# Side-chain chemistry of a minibinder against a bacterial SCP orthologue domain

A site that places exposed nonpolar side chains beside charged ones poses a chemical problem. A binder has to shield the oily surface from water without burying nearby charges that have no partner. Here that site belonged to a bacterial SCP orthologue domain-containing protein from Actinomycetota, and the binder was a helical minibinder of 77 residues.

Target sequence, possibly one domain of the protein: MVRTAVRFTLEELAERAPGRSVEIRVPPHGAVQAIEGPRHTRGTPPNVVETDGETWLGLVTGRIAWDEAVADGRVRASGERADLGGHVPFGPRFTG

Starting binder sequence: SVREYAESIVSTVLAAVLVALFLGLLRNPRVARAIERMFDFAESELSKYRDNPRLDRYRRRYRRAKRFFLEILRELQ

In silico complex, binder last:
């Protein structure tokens, strides 16, 4: 169930915000490239967001705030453009 | 606009599935049937624009959301 949900939501992010400027990794379940902007070019740092499945699903549903997850170390965001704050959650924040 | 309408439809069914999943409501057959009816409505509305390539992206998102929903229901049995 977690794997299915992670893969679905990663693909949904890629459809909502198509692009190749940021790689979102949620091992071991999957990864996508998303978000409009300059493609990573040779000799520049890549933009990568890495997190686990529980944290990723919390972000997309709004149970976990982006800024909090980064501050807590539950999300590793590297690169100047590795910020999903405007792209998660997919809808209203879920509480409870 | 037609794009805004299509986005509204797809976002609504997606939100309904995710909310129901994380609140543990998909085991309730009344909830599952309500969501199935939402997908039926979405399919009917999106089919009105099947010849509009500007909406291909929304139809693709719709199909993926429906497949996801059916897989989750299968896993909950």
């Amino acid at each position: 169930m977690v794997r299915t949900a992670v893969r679905f939501t990663l693909e949904e992010l890629a459809e909502r915000a198509p692009g190749r400027s940021v790689e979102i990794r949620v091992p071991p379940h999957g990864a996508v490239q998303a978000i409009e902007g300059p493609r990573h070019t040779r000799g520049t740092p890549p933009n990568v967001v890495e997190t686990d499945g529980e944290t990723w699903l919390g972000l997309v549903t709004g149970r976990i705030a982006w800024d909090e997850a980064v501050a807590d170390g539950r999300v590793r965001a590297s690169g100047e453009r590795a910020d999903l704050g405007g792209h998660v959650p997919f809808g209203p924040r879920f509480t409870g | 606009s037609v794009r805004e309408y299509a986005e509204s439809i797809v976002s609504t069914v997606l939100a309904a599935v995710l909310v129901a999943l994380f609140l543990g409501l998909l085991r309730n057959p009344r909830v599952a049937r309500a969501i199935e009816r939402m997908f039926d409505f979405a399919e009917s509305e999106l089919s009105k624009y099947r010849d509009n390539p500007r909406l291909d992206r929304y139809r693709r998102r719709y199909r993926r959301a429906k497949r996801f929903f059916l897989e989750i229901l299968r896993e909950l049995q």

All structures and outcomes below were computed, and none was checked by experiment.

The starting binder met the target with helices 1 and 3. Binder L14, A65 and F68 gathered around target F8, while binder R60, R61 and R64 faced an acidic strip formed by target E11, E12 and E15. The end of binder helix 3 lay against target M1 and T4, and binder F22 reached target L57 and T61. Each trial was made from the best design so far and compared with it.

## Trial 1: L21F and E75Q

Together, L21F and E75Q gave much higher predicted affinity. On binder helix 1, L21 had only grazed target M1, whereas the larger F21 rested against M1 and A5. On helix 3, the neutral Q75 kept glutamate's hydrogen bond to target T4 and lay against M1, where E75 had bonded to the backbone. Binder L18 also gained contact with target F8. Better coverage of the target's N-terminal end may explain the gain, though the credit could not be divided. Both mutations were carried forward.

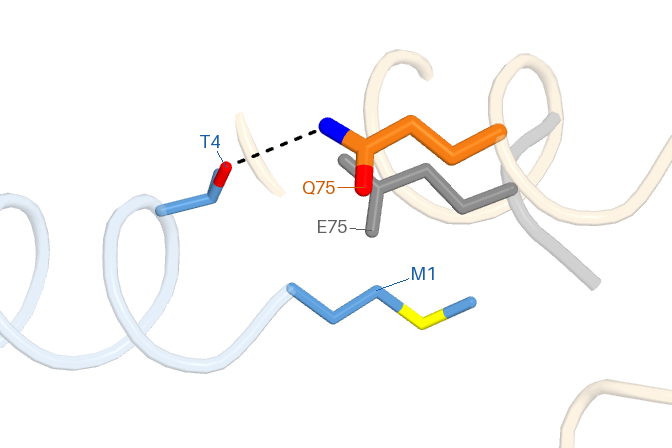
Binder E75Q is shown near target M1 and T4, with the old side chain gray, the new one orange and target residues blue. The close-ups each come from a single predicted structure, whose polar contacts are dashed; only those that persist from model to model count as bonds in the text.

## Trial 2: F21I

The calculation disfavored F21I. Isoleucine only brushed target M1 and no longer reached A5. Binder L18 also lost its contact with target F8, and binder Q75 its packing against M1. A shorter, branched side chain apparently could not span the surface that the ring had covered, so F21 stayed.

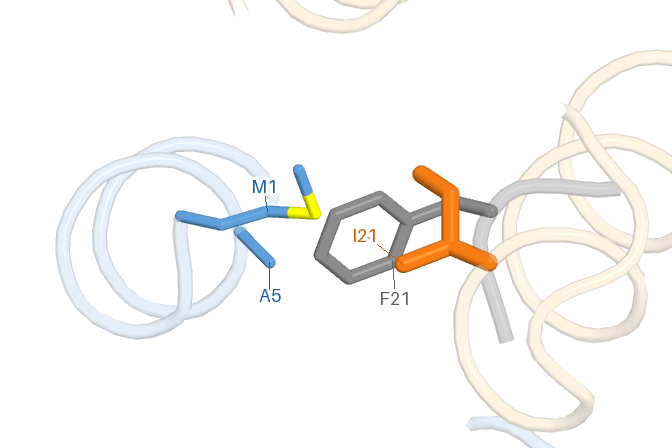
Binder F21I is shown beside target M1 and A5.

## Trial 3: R64K

R64K left predicted affinity essentially unchanged. On binder helix 3, arginine had lain along target F8, E11 and E15 and formed a salt bridge with E15. Lysine still touched F8 and paired with both E11 and E15. Each residue carries a positive charge on a long aliphatic stem, which probably let one stand in for the other. R64 was retained.

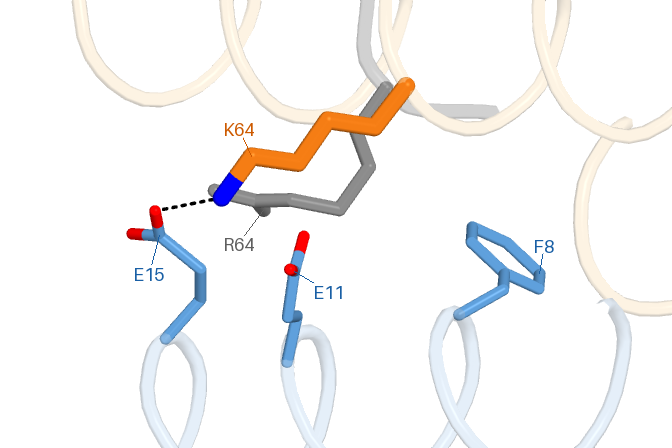
Binder R64K is shown with target F8, E11 and E15.

## Trial 4: L18T and I72M

The pair L18T and I72M was strongly disfavored by the calculation. Binder L18 had contacted target F8 and T9 from helix 1, and binder I72 had contacted target M1 and T4 from helix 3. The variant could not be placed reliably, so its contacts were unknown. Threonine may have been too short and polar beside F8, or flexible methionine may have fitted less snugly than isoleucine. Neither mutation was kept.

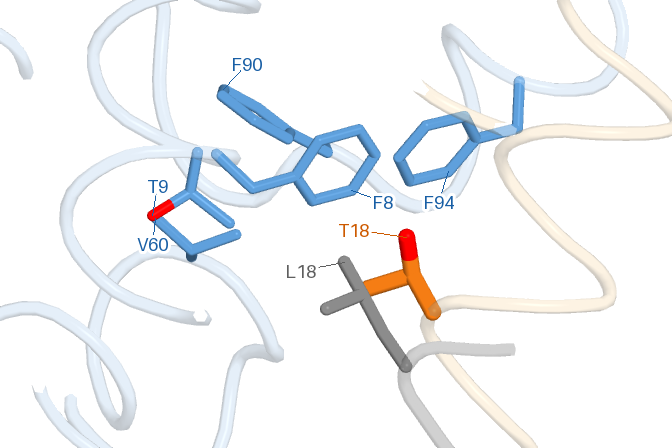
Binder L18T is shown among target F8, T9, V60, F90 and F94.

## Trial 5: F68G

Predicted affinity was far lower with F68G. The ring of binder F68 had covered target T4, A5 and F8, and without it no dependable complex emerged. Glycine offers no side chain to fill that space, and its flexible backbone tends to destabilize helices. Both lost packing and a looser helix 3 could have contributed. F68 remained.

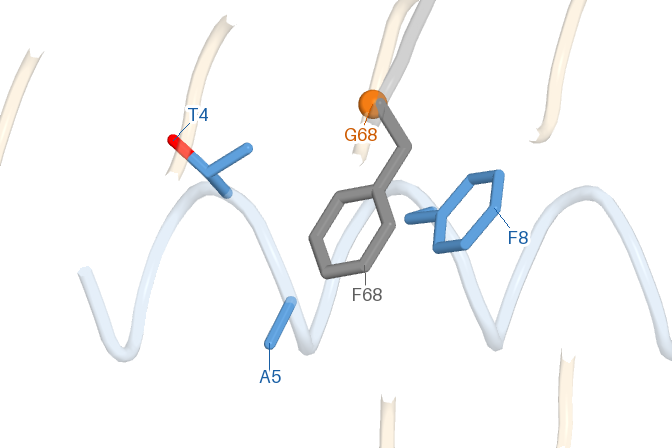
Binder F68G is shown facing target T4, A5 and F8.

## Trial 6: L14V and A65F

Combining L14V with A65F lowered predicted affinity sharply. Binder L14 had touched target F8, E12 and F90, while the small binder A65 sat against F8 from helix 3. The new arrangement was too uncertain to interpret. Valine shortens the reach at one position and phenylalanine adds much bulk at the other, so a gap, a clash or both were plausible. The pair was discarded.

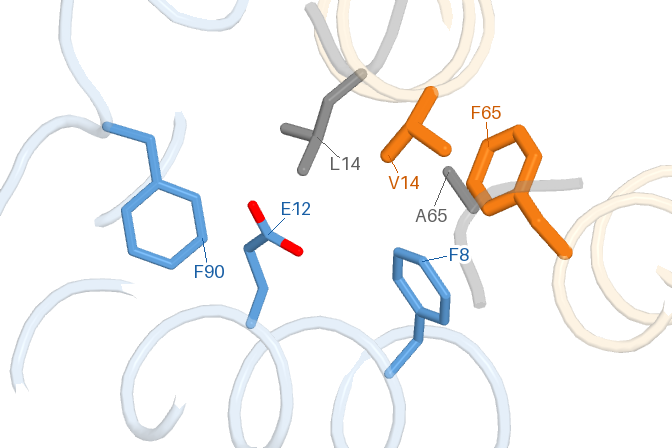
Binder L14V and A65F are shown around target F8, E12 and F90.

## Trial 7: R61Y

The calculation heavily disfavored R61Y. On helix 3, binder R61 had formed a salt bridge with target E12 and lain against E15, although it also sat near the positive target R16. Tyrosine removed that like-charge encounter, yet the variant had no reliable binding geometry. The ion pair probably outweighed the repulsion, and a rigid ring may also have fitted poorly among the glutamates. R61 was kept.

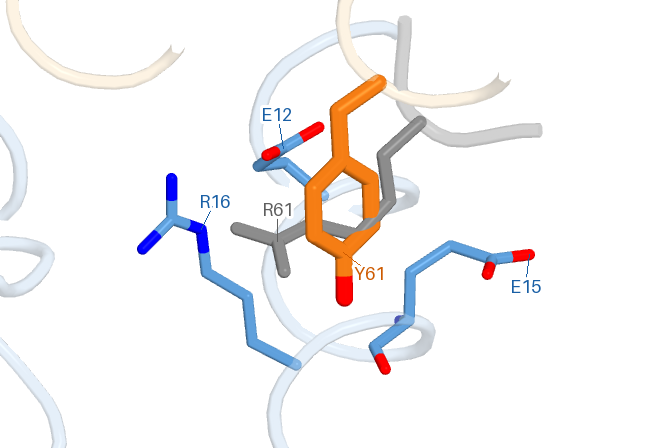
Binder R61Y is shown next to target E12, E15 and R16.

## Trial 8: F22E

F22E was favored by the calculation. On binder helix 1, phenylalanine had rested on target L57 and T61. Glutamate kept contact with T61, hydrogen-bonded to it and to the backbone of target G58, and lay against target R63 in a salt bridge. Elsewhere, binder E7 paired with target R16, while binder R64 lost its bridge to target E15.

The surroundings of position 22 thus offered polar partners that a phenyl ring could not use, which likely explains the gain. E22 became part of the best design so far.

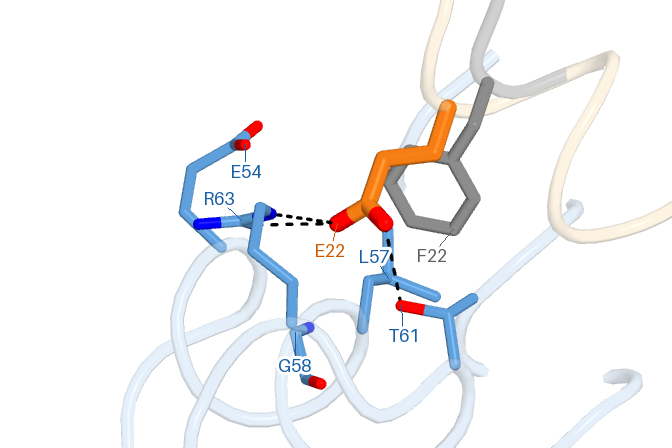
Binder F22E is shown with target E54, L57, G58, T61 and R63.

## Trial 9: R64T

With R64T, predicted affinity was much lower. In the best design so far, binder R64 touched target F8 and E11 and formed a salt bridge with E12. Threonine kept only the F8 contact. Binder E7 also lost its pairing with target R16, and binder E22 lost its hydrogen bond to target T61 and its packing against R63. Set beside the tolerated lysine, this suggested that position 64 depended on length and positive charge. The mutation was dropped.

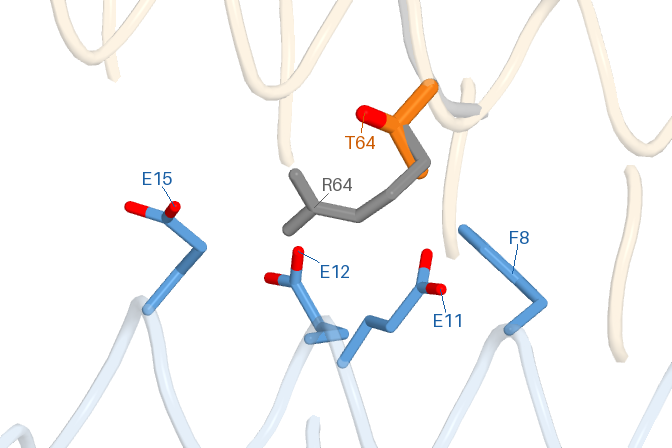
Binder R64T is shown near target F8, E11, E12 and E15.

## Trial 10: F68I

F68I was strongly disfavored by the calculation. Where binder F68 had spread across target T4, A5 and F8, the isoleucine variant gave no trustworthy placement. Since isoleucine is itself hydrophobic, nonpolar character alone seemed insufficient. Along with the glycine result, this pointed to the size and flat shape of the ring, and F68 stayed.

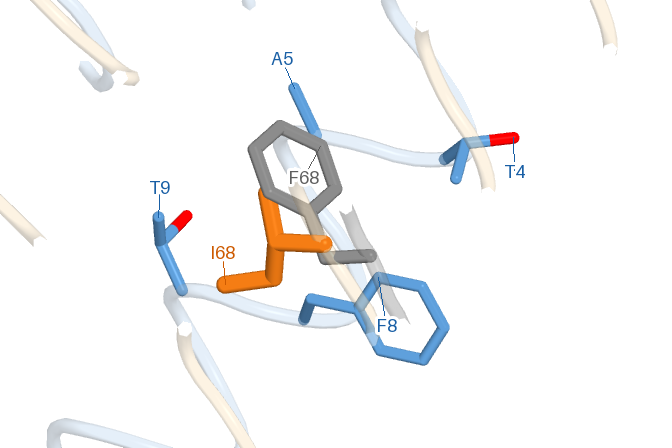
Binder F68I is shown beside target T4, A5, F8 and T9.

## Trial 11: L14I

Predicted affinity was higher with L14I. Binder I14 kept leucine's contacts with target F8 and E12 but no longer touched F90. Binder R64 regained its salt bridge with target E15, while binder E7 lost its bridge to target R16, and binder E22 lost its hydrogen bond to target T61 and its packing against R63. These contacts did not readily explain the improvement. I14 was carried forward.

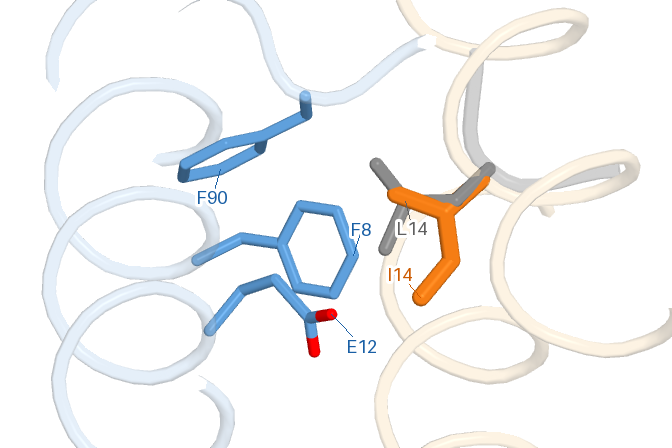
Binder L14I is shown with target F8, E12 and F90.

## Trial 12: I14K and R57P

Introducing I14K and R57P gave far lower predicted affinity. Binder I14 had lain against target F8 and E12, and binder R57 had hydrogen-bonded to the backbone of target E15. No credible complex was obtained for the variant. Lysine may have put a charge into nonpolar packing, while proline could not supply arginine's hydrogen bond and may have distorted helix 3. Their effects were not separated, and neither was kept.

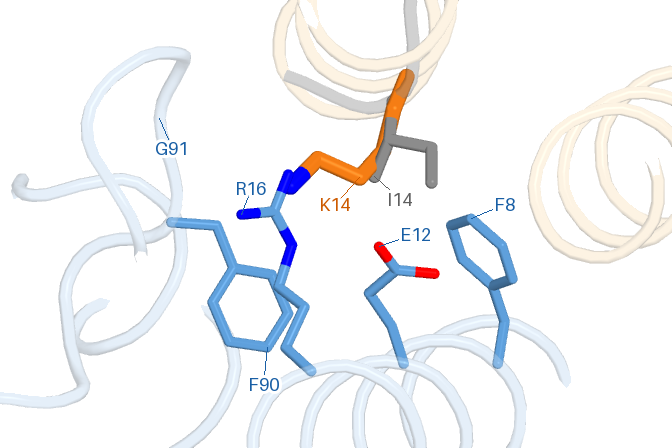
Binder I14K is shown among target F8, E12, R16, F90 and G91.

## Trial 13: I14L and L18F

The calculation disfavored I14L with L18F by a wide margin. Binder F18 kept leucine's contacts with target F8 and T9 and extended to L57, T61 and F94. Binder L14 touched target E12 and F94 but not F8. Binder R57 gained a hydrogen bond to the target R16 backbone and binder R64 a bridge to target E12, while binder S11 lost its hydrogen bond to R16.

Wider contact therefore did not guarantee a better prediction. Because L14 had reached F8 in earlier designs, the new ring may have displaced it, though L18F was never tested alone. I14 and L18 remained.

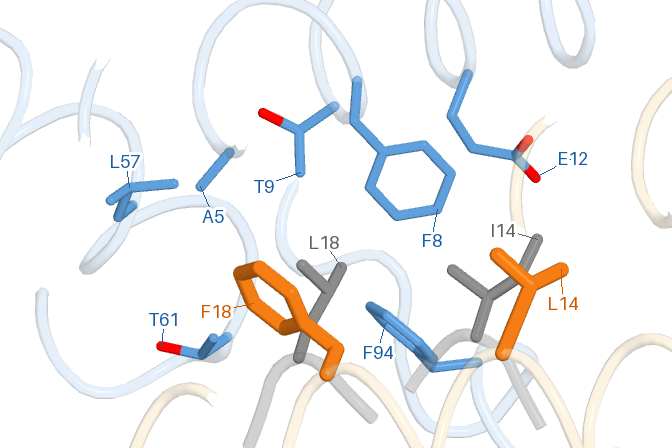
Binder L18F and I14L are shown with target A5, F8, T9, E12, L57, T61 and F94.

## Trial 14: R64K

Made in a binder that now carried I14 and E22, R64K was neither favored nor disfavored by the calculation. Lysine gave up arginine's packing against target E11 but preserved the F8 contact and the salt bridges with E11 and E15. The agreement with trial 3 suggested that reach and charge mattered more than arginine's particular head group. The design kept R64.

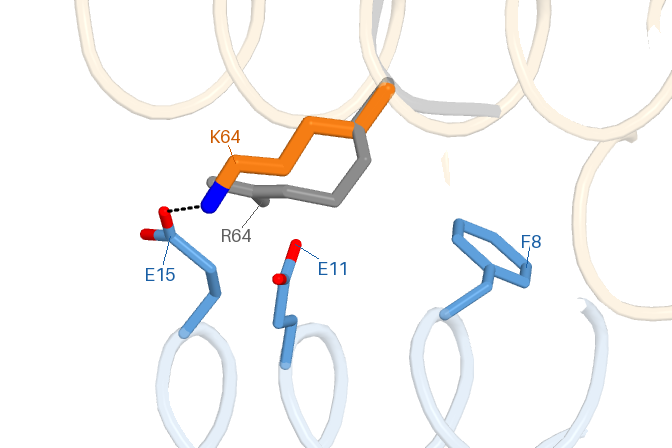
Binder R64K is shown alongside target F8, E11 and E15.

## Trial 15: F21I and R64F

Predicted affinity fell steeply when F21I was combined with R64F. Binder F21 had covered target M1 and A5, and binder R64 had touched target F8 while pairing with E11 and E15. The variant's position on the target was unresolved. F21I alone had been less damaging in an earlier design, so the loss of charge at position 64 probably added to the cost. Both mutations were set aside.

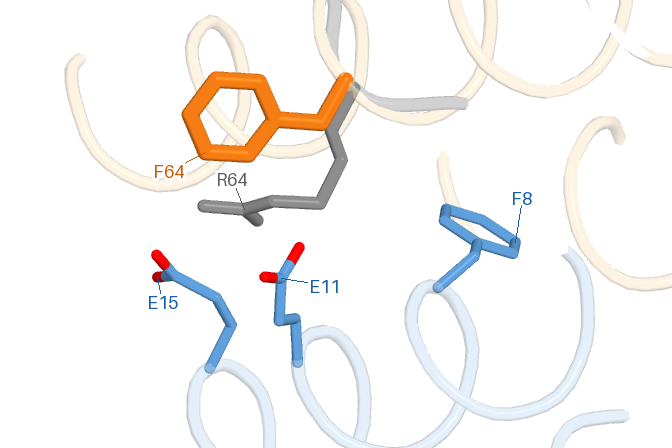
Binder R64F is shown near target F8, E11 and E15, with the variant laid onto the earlier design's pose.

## Trial 16: E22K and R64F

E22K together with R64F was heavily disfavored by the calculation. Binder E22 had contacted target T61 and paired with target R63, so lysine would have brought like charges together. Phenylalanine at binder position 64 could not replace the salt bridges to target E11 and E15. Either change could have been responsible, and the complex was too uncertain to show new contacts. Neither was adopted.

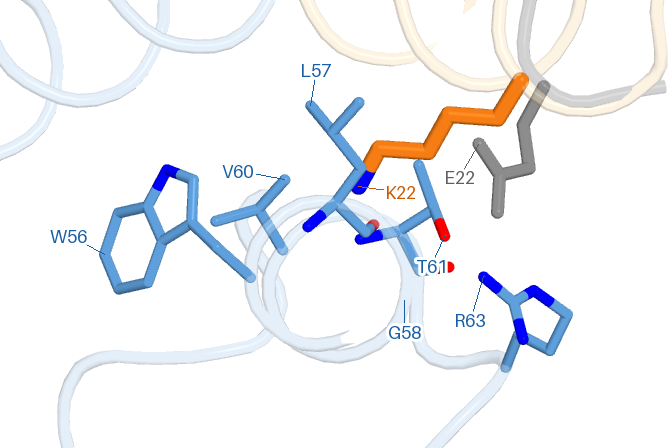
Binder E22K is shown near target W56, L57, G58, V60, T61 and R63, with the variant laid onto the earlier design's pose.

## The design with L14I, L21F, F22E and E75Q

The best design overall was the one from trial 11, carrying L14I, L21F, F22E and E75Q. Its interface was modelled with confidence, and its predicted affinity was far higher than that of the start.

Final binder sequence: SVREYAESIVSTVIAAVLVAFELGLLRNPRVARAIERMFDFAESELSKYRDNPRLDRYRRRYRRAKRFFLEILRQLQ

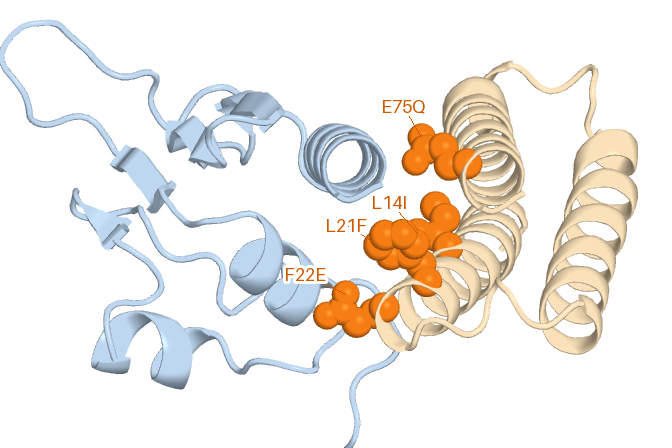
The whole final complex is shown with the target pale blue, the binder pale orange and the side chains that differ from the start as orange spheres.

## What this target wanted from a binder

The predictions favored closely fitted nonpolar side chains over target M1, T4, A5 and F8. Phenylalanine was preferred to isoleucine at binder positions 21 and especially 68, and isoleucine to leucine at 14. Binder L18, A65, I72 and Q75 completed this surface, although they were changed only in paired mutations, so their individual requirements remained less certain.

Around that patch, the predictions favored complementary charges: arginine at binder position 61 and arginine or lysine at 64 facing target E11, E12 and E15, and glutamate at binder position 22 facing target T61 and R63.

The calculations argued most directly against shrinking the binder's rings at 21 and 68 or placing uncharged residues at 61 and 64. More tentatively, the paired mutations argued against extra bulk at 18 or 65, a small polar residue at 18, positive charge at 14 or 22, and proline in helix 3.